Substitutions in a minibinder against a Paenibacillus thioesterase superfamily protein

Target sequence: MVGTGEDAMRRWEKLKELAEATFWGYLGCELVSVGERETIVRLQARERHLNMMGIVNGGVLASLLDNTMGIAAAAIRPDDQVVTSNLNVHFVHPLRAGLLEVRAHVVHSTNRMMTVYGSVTGEDGRLGTIGTGSFRVKG

Starting binder: PNKPKILFVQLNKAIAKVKNPELFKKLQDVKFLVMKYVMHGGTDKQFEEIKQKFEDVMVEVELFD

Predicted structure:
Amino acid sequence: MVGTGEDAMRRWEKLKELAEATFWGYLGCELVSVGERETIVRLQARERHLNMMGIVNGGVLASLLDNTMGIAAAAIRPDDQVVTSNLNVHFVHPLRAGLLEVRAHVVHSTNRMMTVYGSVTGEDGRLGTIGTGSFRVKG
Amino acid sequence: PNKPKILFVQLNKAIAKVKNPELFKKLQDVKFLVMKYVMHGGTDKQFEEIKQKFEDVMVEVELFD
């Protein structure tokens, strides 16, 4: 049974303390909402998130997309383990330190695979990064 | 105080150190059970069963890894 967005958000709120003990916590991610139509994550990008050019590191942006897309995919399959099988990322504009907002939604799903779209905008609403990912039900 | 979180952190540490792929998989499975327990709620008995599964795998790790 596919869970609703409110059910998914409730489940993820319960996992919040566990997530702090993983890479999610290391990055400093904050879950804003989980839903079938959209999952929203925020990160306050600080000095440690910047590359040598002084803009947000591409690896940080890829990680944000992977984390957010993964939550969106897992929300459809709450009782299954879901893993990333592919991630494509396009850095279309530099993003600076400040509040980043990540949005993801499932575009297509089958019994074993979810295809997810995601984007990252800066504090001023500027689109900086877009991506797609494929997520596989394990086992 | 937060028993599921304590076990989860113990699992992370064990997973990071274990060399044997079969034992790694067993630890991953227990970690997922902790996540499901937290998501859906459960009884103290159910939690103790999960904790026992962790302890059983760690005996194998100590002897064979």
């Amino acid at each position: 049974m596919v869970g609703t967005g409110e059910d998914a958000m409730r489940r993820w709120e319960k996992l919040k303390e566990l997530a702090e003990a993983t890479f999610w916590g290391y990055l400093g991610c904050e879950l804003v909402s989980v839903g079938e139509r959209e999952t929203i994550v925020r990160l306050q990008a600080r000095e440690r998130h910047l590359n040598m050019m002084g803009i947000v590191n591409g690896g940080v942006l890829a990680s944000l997309l992977d984390n957010t897309m993964g939550i969106a995919a897992a929300a459809i399959r709450p009782d299954d383990q879901v893993v990333t099988s592919n991630l494509n990322v396009h850095f279309v504009h530099p993003l600076r330190a400040g509040l980043l907002e990540v949005r993801a939604h499932v575009v297509h799903s089958t019994n074993r695979m979810m295809t997810v779209y995601g984007s990252v905008t800066g504090e001023d609403g500027r689109l900086g990064t877009i991506g797609t990912g494929s997520f596989r039900v394990k086992g | 105080p937060n028993k599921p979180k304590i076990l989860f952190v113990q699992l992370n540490k064990a997973i990071a150190k274990v060399k044997n792929p079969e034992l790694f998989k067993k630890l991953q499975d227990v970690k997922f059970l902790v996540m499901k327990y937290v998501m859906h709620g459960g009884t103290d008995k159910q939690f103790e069963e999960i904790k026992q599964k962790f302890e059983d795998v760690m005996v194998e790790v100590e002897l064979f890894d």

The site on this thioesterase superfamily protein combines a helical stretch (Arg11, Lys14, Leu15, Glu17, Leu18, Ala21) with loop residues (Thr22, Pro78, Asp79, Asp80, Gln81, Lys138). The binder faces it with two helices. All structures and effects on binding here are computational predictions, not measured by experiment. Each variant alters the incumbent, the best binder so far, and is compared with it.

1. Q: What happens with Phe8 to Met and Val38 to Leu? A: The calculation strongly disfavors the pair. In the starting binder, Phe8 on helix 1 rests against target Leu18 and Thr22, and Val38 on helix 2 against target Lys14, Leu15 and Leu18. The variant cannot be placed reliably, so its contacts are unknown.

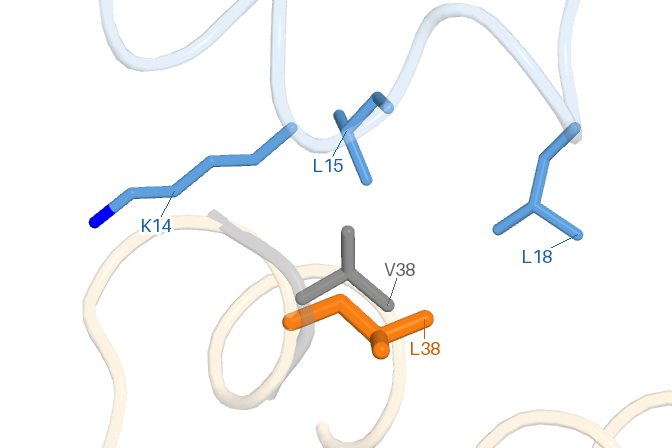
Val38 to Leu beside target Lys14, Leu15 and Leu18, with the old side chain gray, the new one orange and target residues blue. Only one of the repeated predictions is pictured each time, with dashes for its possible hydrogen bonds; the discussion ignores those that don't recur across predictions.

2. Q: How do Phe8 to Trp and Phe32 to Met fare? A: Predicted binding is reduced. Phe32, on helix 2, ordinarily lies across target Asp79, Asp80 and Gln81. This variant removes that ring and enlarges the one at position 8, and no dependable structure shows which change matters.

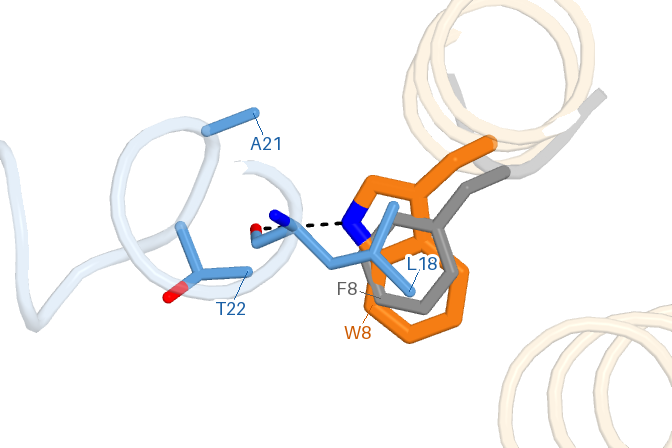
Phe8 to Trp beside target Leu18, Ala21 and Thr22.

3. Q: What does Val38 to Met do alone? A: It scores far below the incumbent, with no trustworthy binding geometry. Both residues are hydrophobic, so the space among target Lys14, Leu15 and Leu18 probably suits compact valine better than a longer chain.

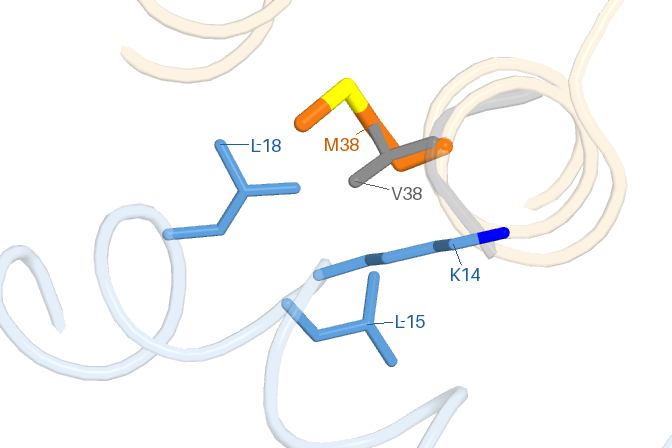
Val38 to Met with target Lys14, Leu15 and Leu18.

4. Q: What follows from Asn2 to Ser and His40 to Tyr? A: The pair is predicted to strengthen binding and enters the incumbent. Ser2, in the opening loop, keeps asparagine's hydrogen bond to target Glu17 and adds a backbone one. Tyr40, on helix 2, hydrogen-bonds to target Asp79 as histidine does, while its larger ring also presses against Arg11 and Asp79. Either substitution could supply the gain.

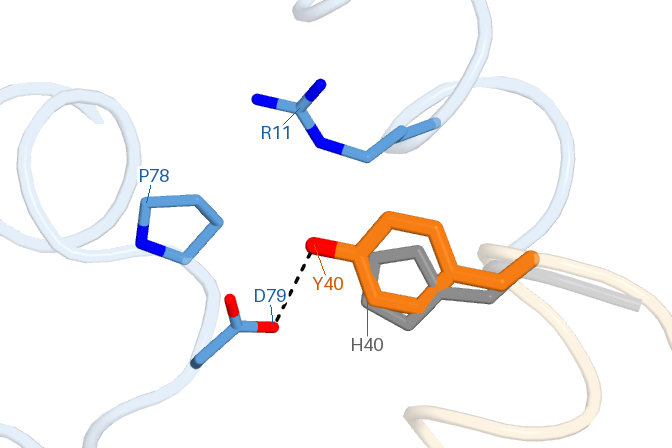
His40 to Tyr near target Arg11, Pro78 and Asp79.

5. Q: What about Val38 to Gln with Met39 to Asp? A: By the model, this variant is much less likely to bind, and its placement is uncertain. The incumbent's Met39, on helix 2, lies against target Arg11 and Leu15, next to the patch that binder Val38 covers. Burying polar groups against the target's leucines is probably costly.

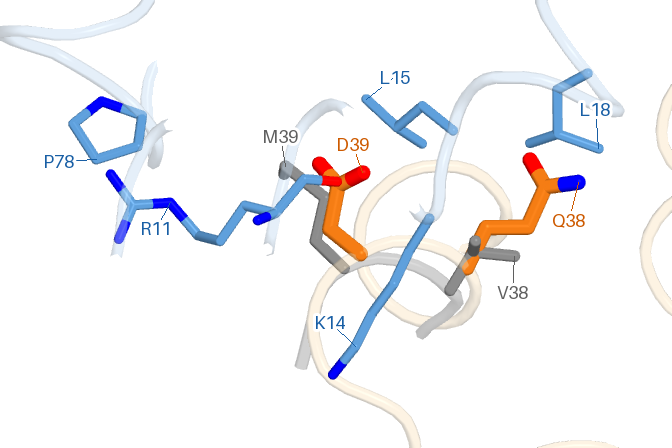
Val38 to Gln and Met39 to Asp, overlaid on the incumbent's pose, near target Arg11, Lys14, Leu15 and Leu18.

6. Q: How do Phe32 to His and Val34 to Leu compare? A: They score below the incumbent. Of phenylalanine's partners on the target loop, the smaller His32 keeps only Gln81. On helix 2, Val34 grazes target Leu18, whereas Leu34 finds no lasting contact. Binder Lys5 also loses its hold on Leu18.

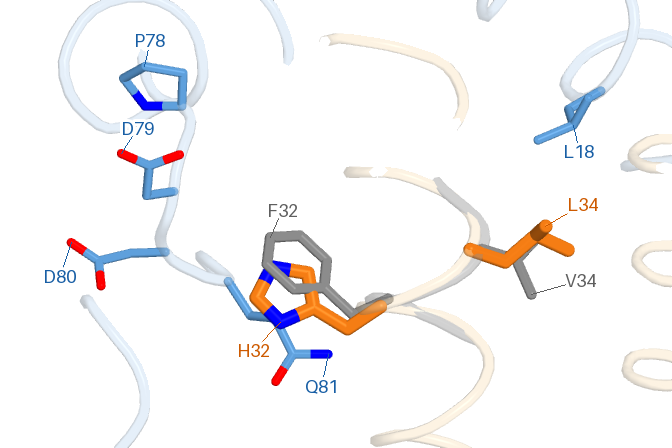
Phe32 to His and Val34 to Leu with target Leu18 and Pro78 through Gln81.

7. Q: What if Phe32 to His accompanies Gln28 to Trp? A: The combination is predicted to weaken binding. On helix 2, Trp28 trades glutamine's hydrogen bond to target Lys138 for one to Gln81, and leans on Gln81, Val83 and Lys138. However, His32 loses target Asp79, and binder Asn12 loses its hydrogen bond to the backbone of target Ala21. The new contacts apparently do not repay these losses.

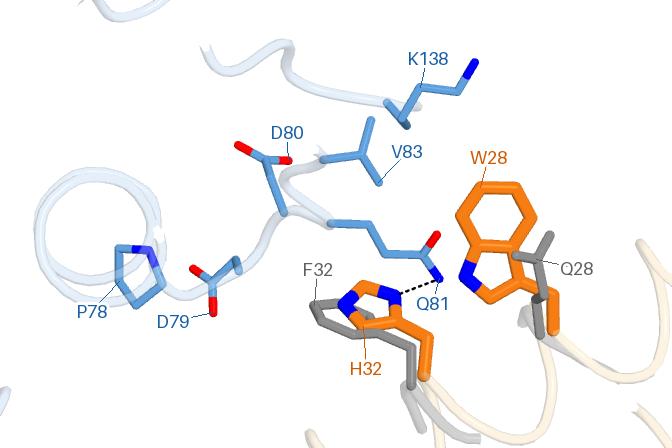
Phe32 to His and Gln28 to Trp with target Asp79, Gln81, Val83 and Lys138.

8. Q: What comes of Pro4 to Met and Val9 to Trp? A: The variant is disfavored by the calculation. These helix 1 positions originally brush target Leu18 and Ala21, respectively, and neither larger replacement makes steady contact. Binder Lys36 gains a salt bridge to target Asp79, and binder Met39 reaches target Trp12. The loss of the hydrogen bonds from binder Ser2 and Asn12 may outweigh both.

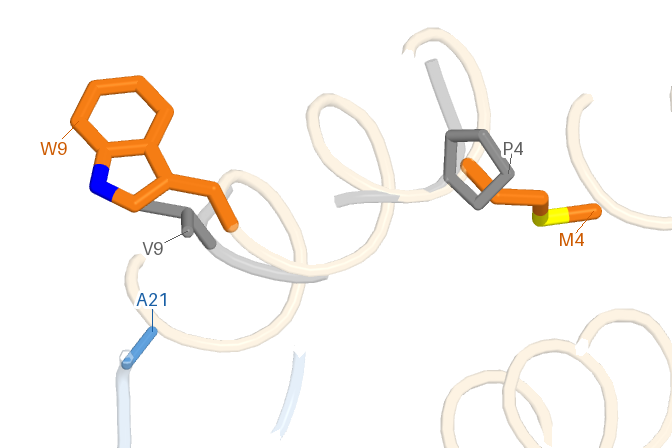
Pro4 to Met and Val9 to Trp with target Ala21.

9. Q: What is the effect of Met39 to Val and Tyr40 to Phe? A: Predicted binding is reduced. Val39 preserves methionine's contacts with target Arg11, Lys14 and Leu15. Phe40, lacking the hydroxyl, loses the hydrogen bond and only skims target Pro78 and Asp79, while binder Phe32 also leaves Asp79. This points to position 40 without isolating it.

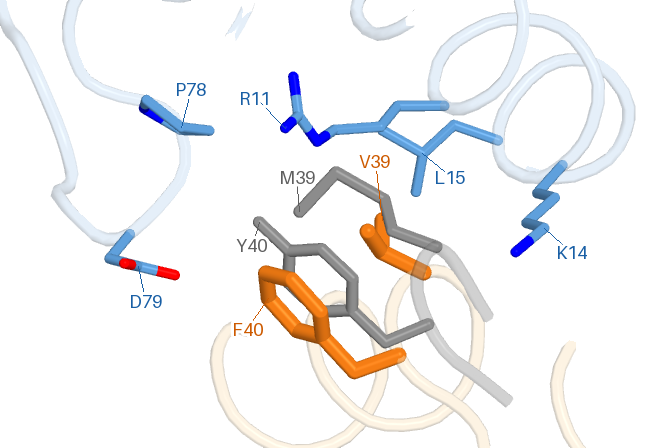
Met39 to Val and Tyr40 to Phe near target Arg11, Leu15, Pro78 and Asp79.

10. Q: How about Phe32 to Trp with Met39 to His? A: This variant scores far below the incumbent. It yields no reliable complex, so contacts cannot explain the result. Tryptophan may fit the target's Asp79 to Gln81 loop poorly, or polar histidine may suit target Leu15 less than methionine does.

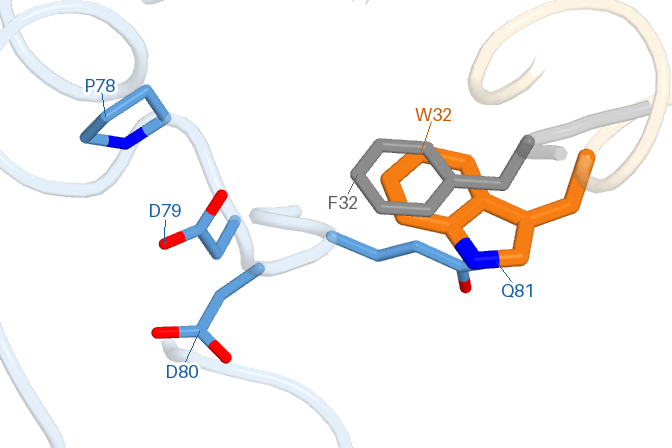
Phe32 to Trp beside target Pro78 through Gln81.

11. Q: What do Lys5 to Tyr and Met35 to Lys do? A: The calculation favors them, and both are carried forward. On helix 1, Tyr5 retains lysine's contacts with target Glu17 and Leu18 and adds Ala21, which binder Phe8 now touches too. On helix 2, Lys35 meets target Leu15 as methionine does, presumably through its hydrocarbon stem. Fuller coverage of the target helix is a plausible cause, though neither substitution is tested alone.

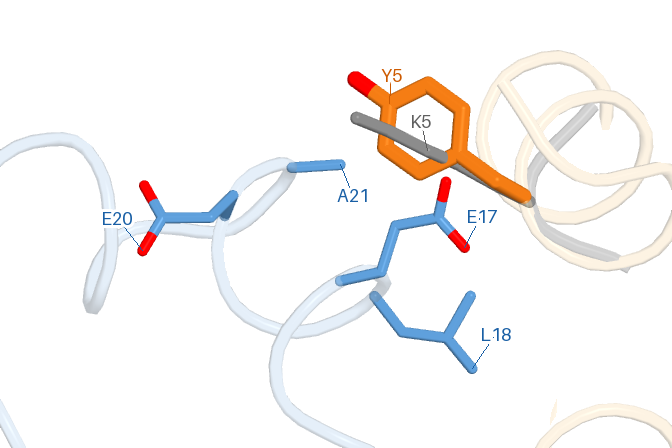
Lys5 to Tyr with target Glu17, Leu18, Glu20 and Ala21.

12. Q: Where do Phe32 to Asn and Lys35 to Val lead? A: They are predicted to weaken binding greatly. Asn32 offers a hydrogen bond to target Gln81 in place of the ring's broad contact with the loop. Short Val35 only grazes target Leu15 and Leu18. Both positions seem to lose useful packing.

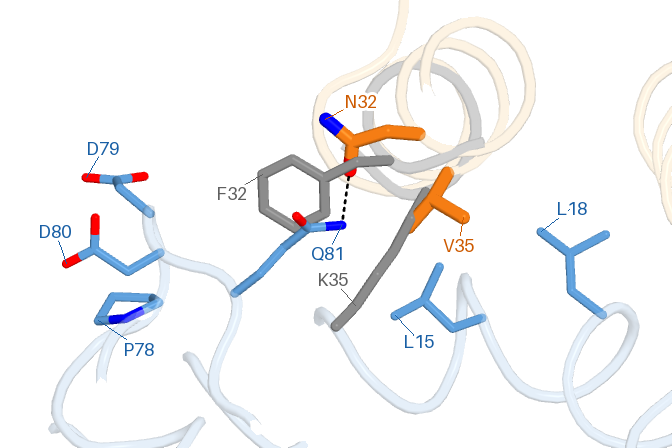
Phe32 to Asn and Lys35 to Val with target Leu15, Leu18 and Pro78 through Gln81.

13. Q: What does Gly41 to Asp do alone? A: Predicted binding improves, making this the incumbent. Glycine, in the loop after helix 2, has no stable target contact. Asp41 lies against target Lys14 and forms a salt bridge with it, so charge pairing probably explains the gain.

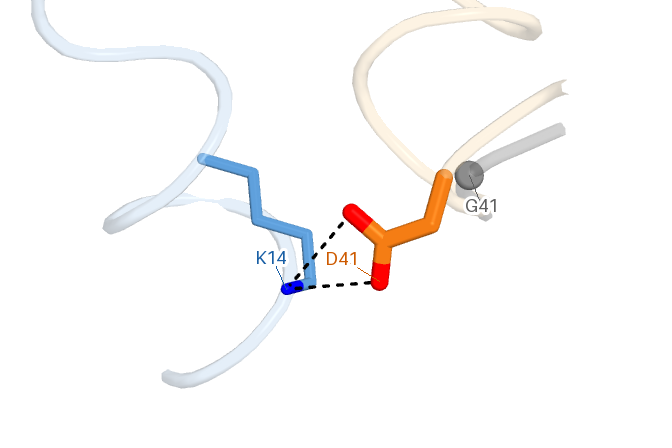
Gly41 to Asp beside target Lys14.

14. Q: How do Phe8 to Leu and Val34 to Leu fare? A: The model makes binding much less likely. Leu8 keeps target Leu18 but gives up Ala21 and Thr22, suggesting that it cannot match the ring's reach. Leu34 again has no steady partner, and binder Tyr5 loses target Leu18.

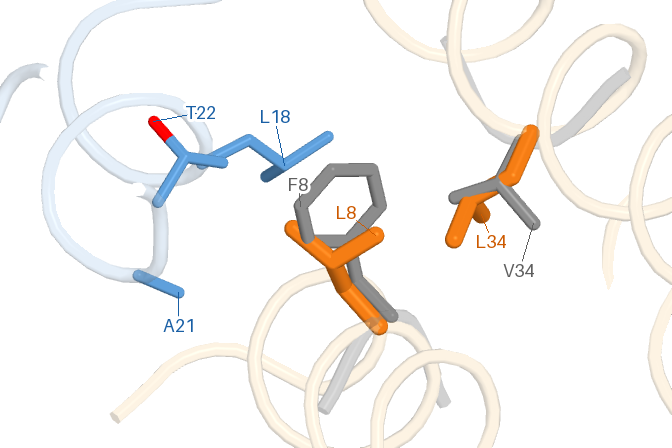
Phe8 to Leu and Val34 to Leu with target Leu18, Ala21 and Thr22.

15. Q: What results from Tyr40 to Lys? A: Predicted binding is sharply reduced. Lys40 forms a salt bridge with target Asp79 but gives up tyrosine's packing against Arg11 and Asp79, and binder Phe32 loses Asp79 too. An opposite charge appears to be no substitute for the ring and hydroxyl, and nearby target Arg11 may repel it.

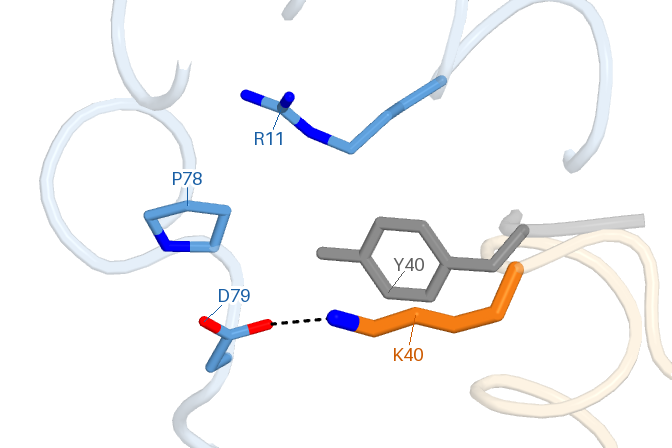
Tyr40 to Lys near target Arg11, Pro78 and Asp79.

16. Q: What about Phe8 to Val with Phe32 to Tyr? A: The pair is strongly disfavored by the calculation. Val8 reaches only target Leu18. Tyr32 hydrogen-bonds to the backbone of target Asp79, but its packing shrinks to Gln81, and binder Tyr40 stops resting on Asp79. Lost packing plausibly outweighs the new bond.

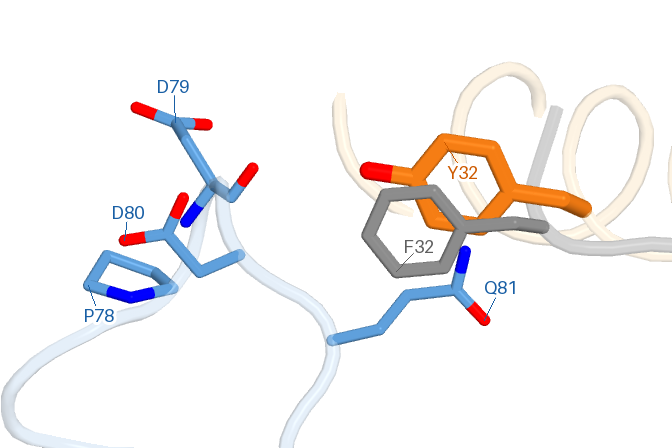
Phe32 to Tyr beside target Pro78 through Gln81.

17. Q: What if Phe8 to Val comes with Phe32 to His? A: The variant scores far below the incumbent. Val8 again keeps only target Leu18, while His32 hydrogen-bonds to the backbone of target Asp79 and lies against Gln81 alone. Both replacements cover less of the target than phenylalanine, and their effects cannot be separated here.

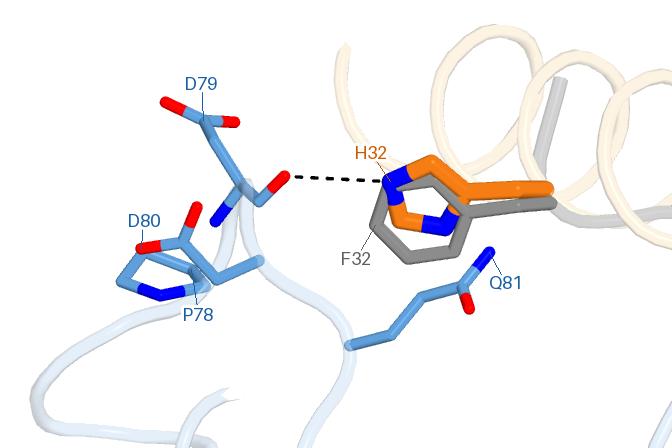
Phe32 to His beside target Pro78 through Gln81.

The best design overall is variant 13, which carries Asn2 to Ser, Lys5 to Tyr, Met35 to Lys, His40 to Tyr and Gly41 to Asp. Its predicted binding is far better than the starting binder's, and its interface is modelled with confidence.

Final binder: PSKPYILFVQLNKAIAKVKNPELFKKLQDVKFLVKKYVMYDGTDKQFEEIKQKFEDVMVEVELFD

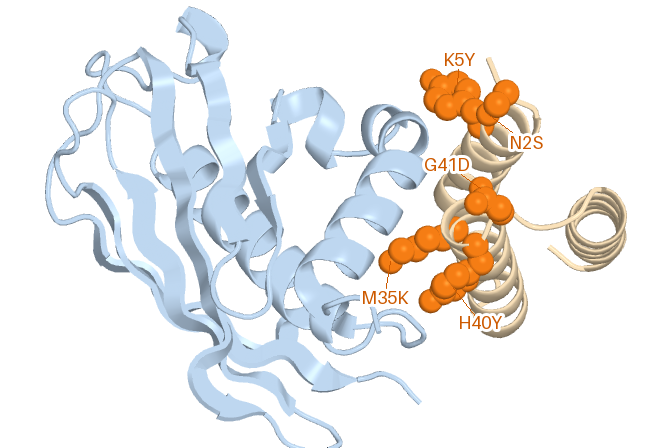
The final complex, with the target pale blue, the binder pale orange and side chains that differ from the start as orange spheres.

On helix 1, the predictions favor aromatic coverage of target Leu18 and Ala21 by Tyr5 and Phe8. Hydrogen bonds flank these rings, from binder Ser2 to target Glu17 and from binder Asn12 to the target backbone at Ala21. On helix 2, they favor Gln28 bonding to target Lys138, Phe32 across the target's Asp79 to Gln81 loop, and compact Val38 with the longer Lys35 and Met39 around target Leu15. Position 40 does best with tyrosine's ring and hydroxyl at target Arg11 and Asp79, and position 41 with an acidic side chain facing target Lys14.

The predictions argue most directly against methionine at 38 and lysine at 40, each tested alone. Every variant replacing Phe8 or Phe32 is also disfavored, though always with a second substitution. The pattern suggests avoiding extra bulk at the marginal positions 4, 9 and 34, and adding polar contacts only where the existing packing survives.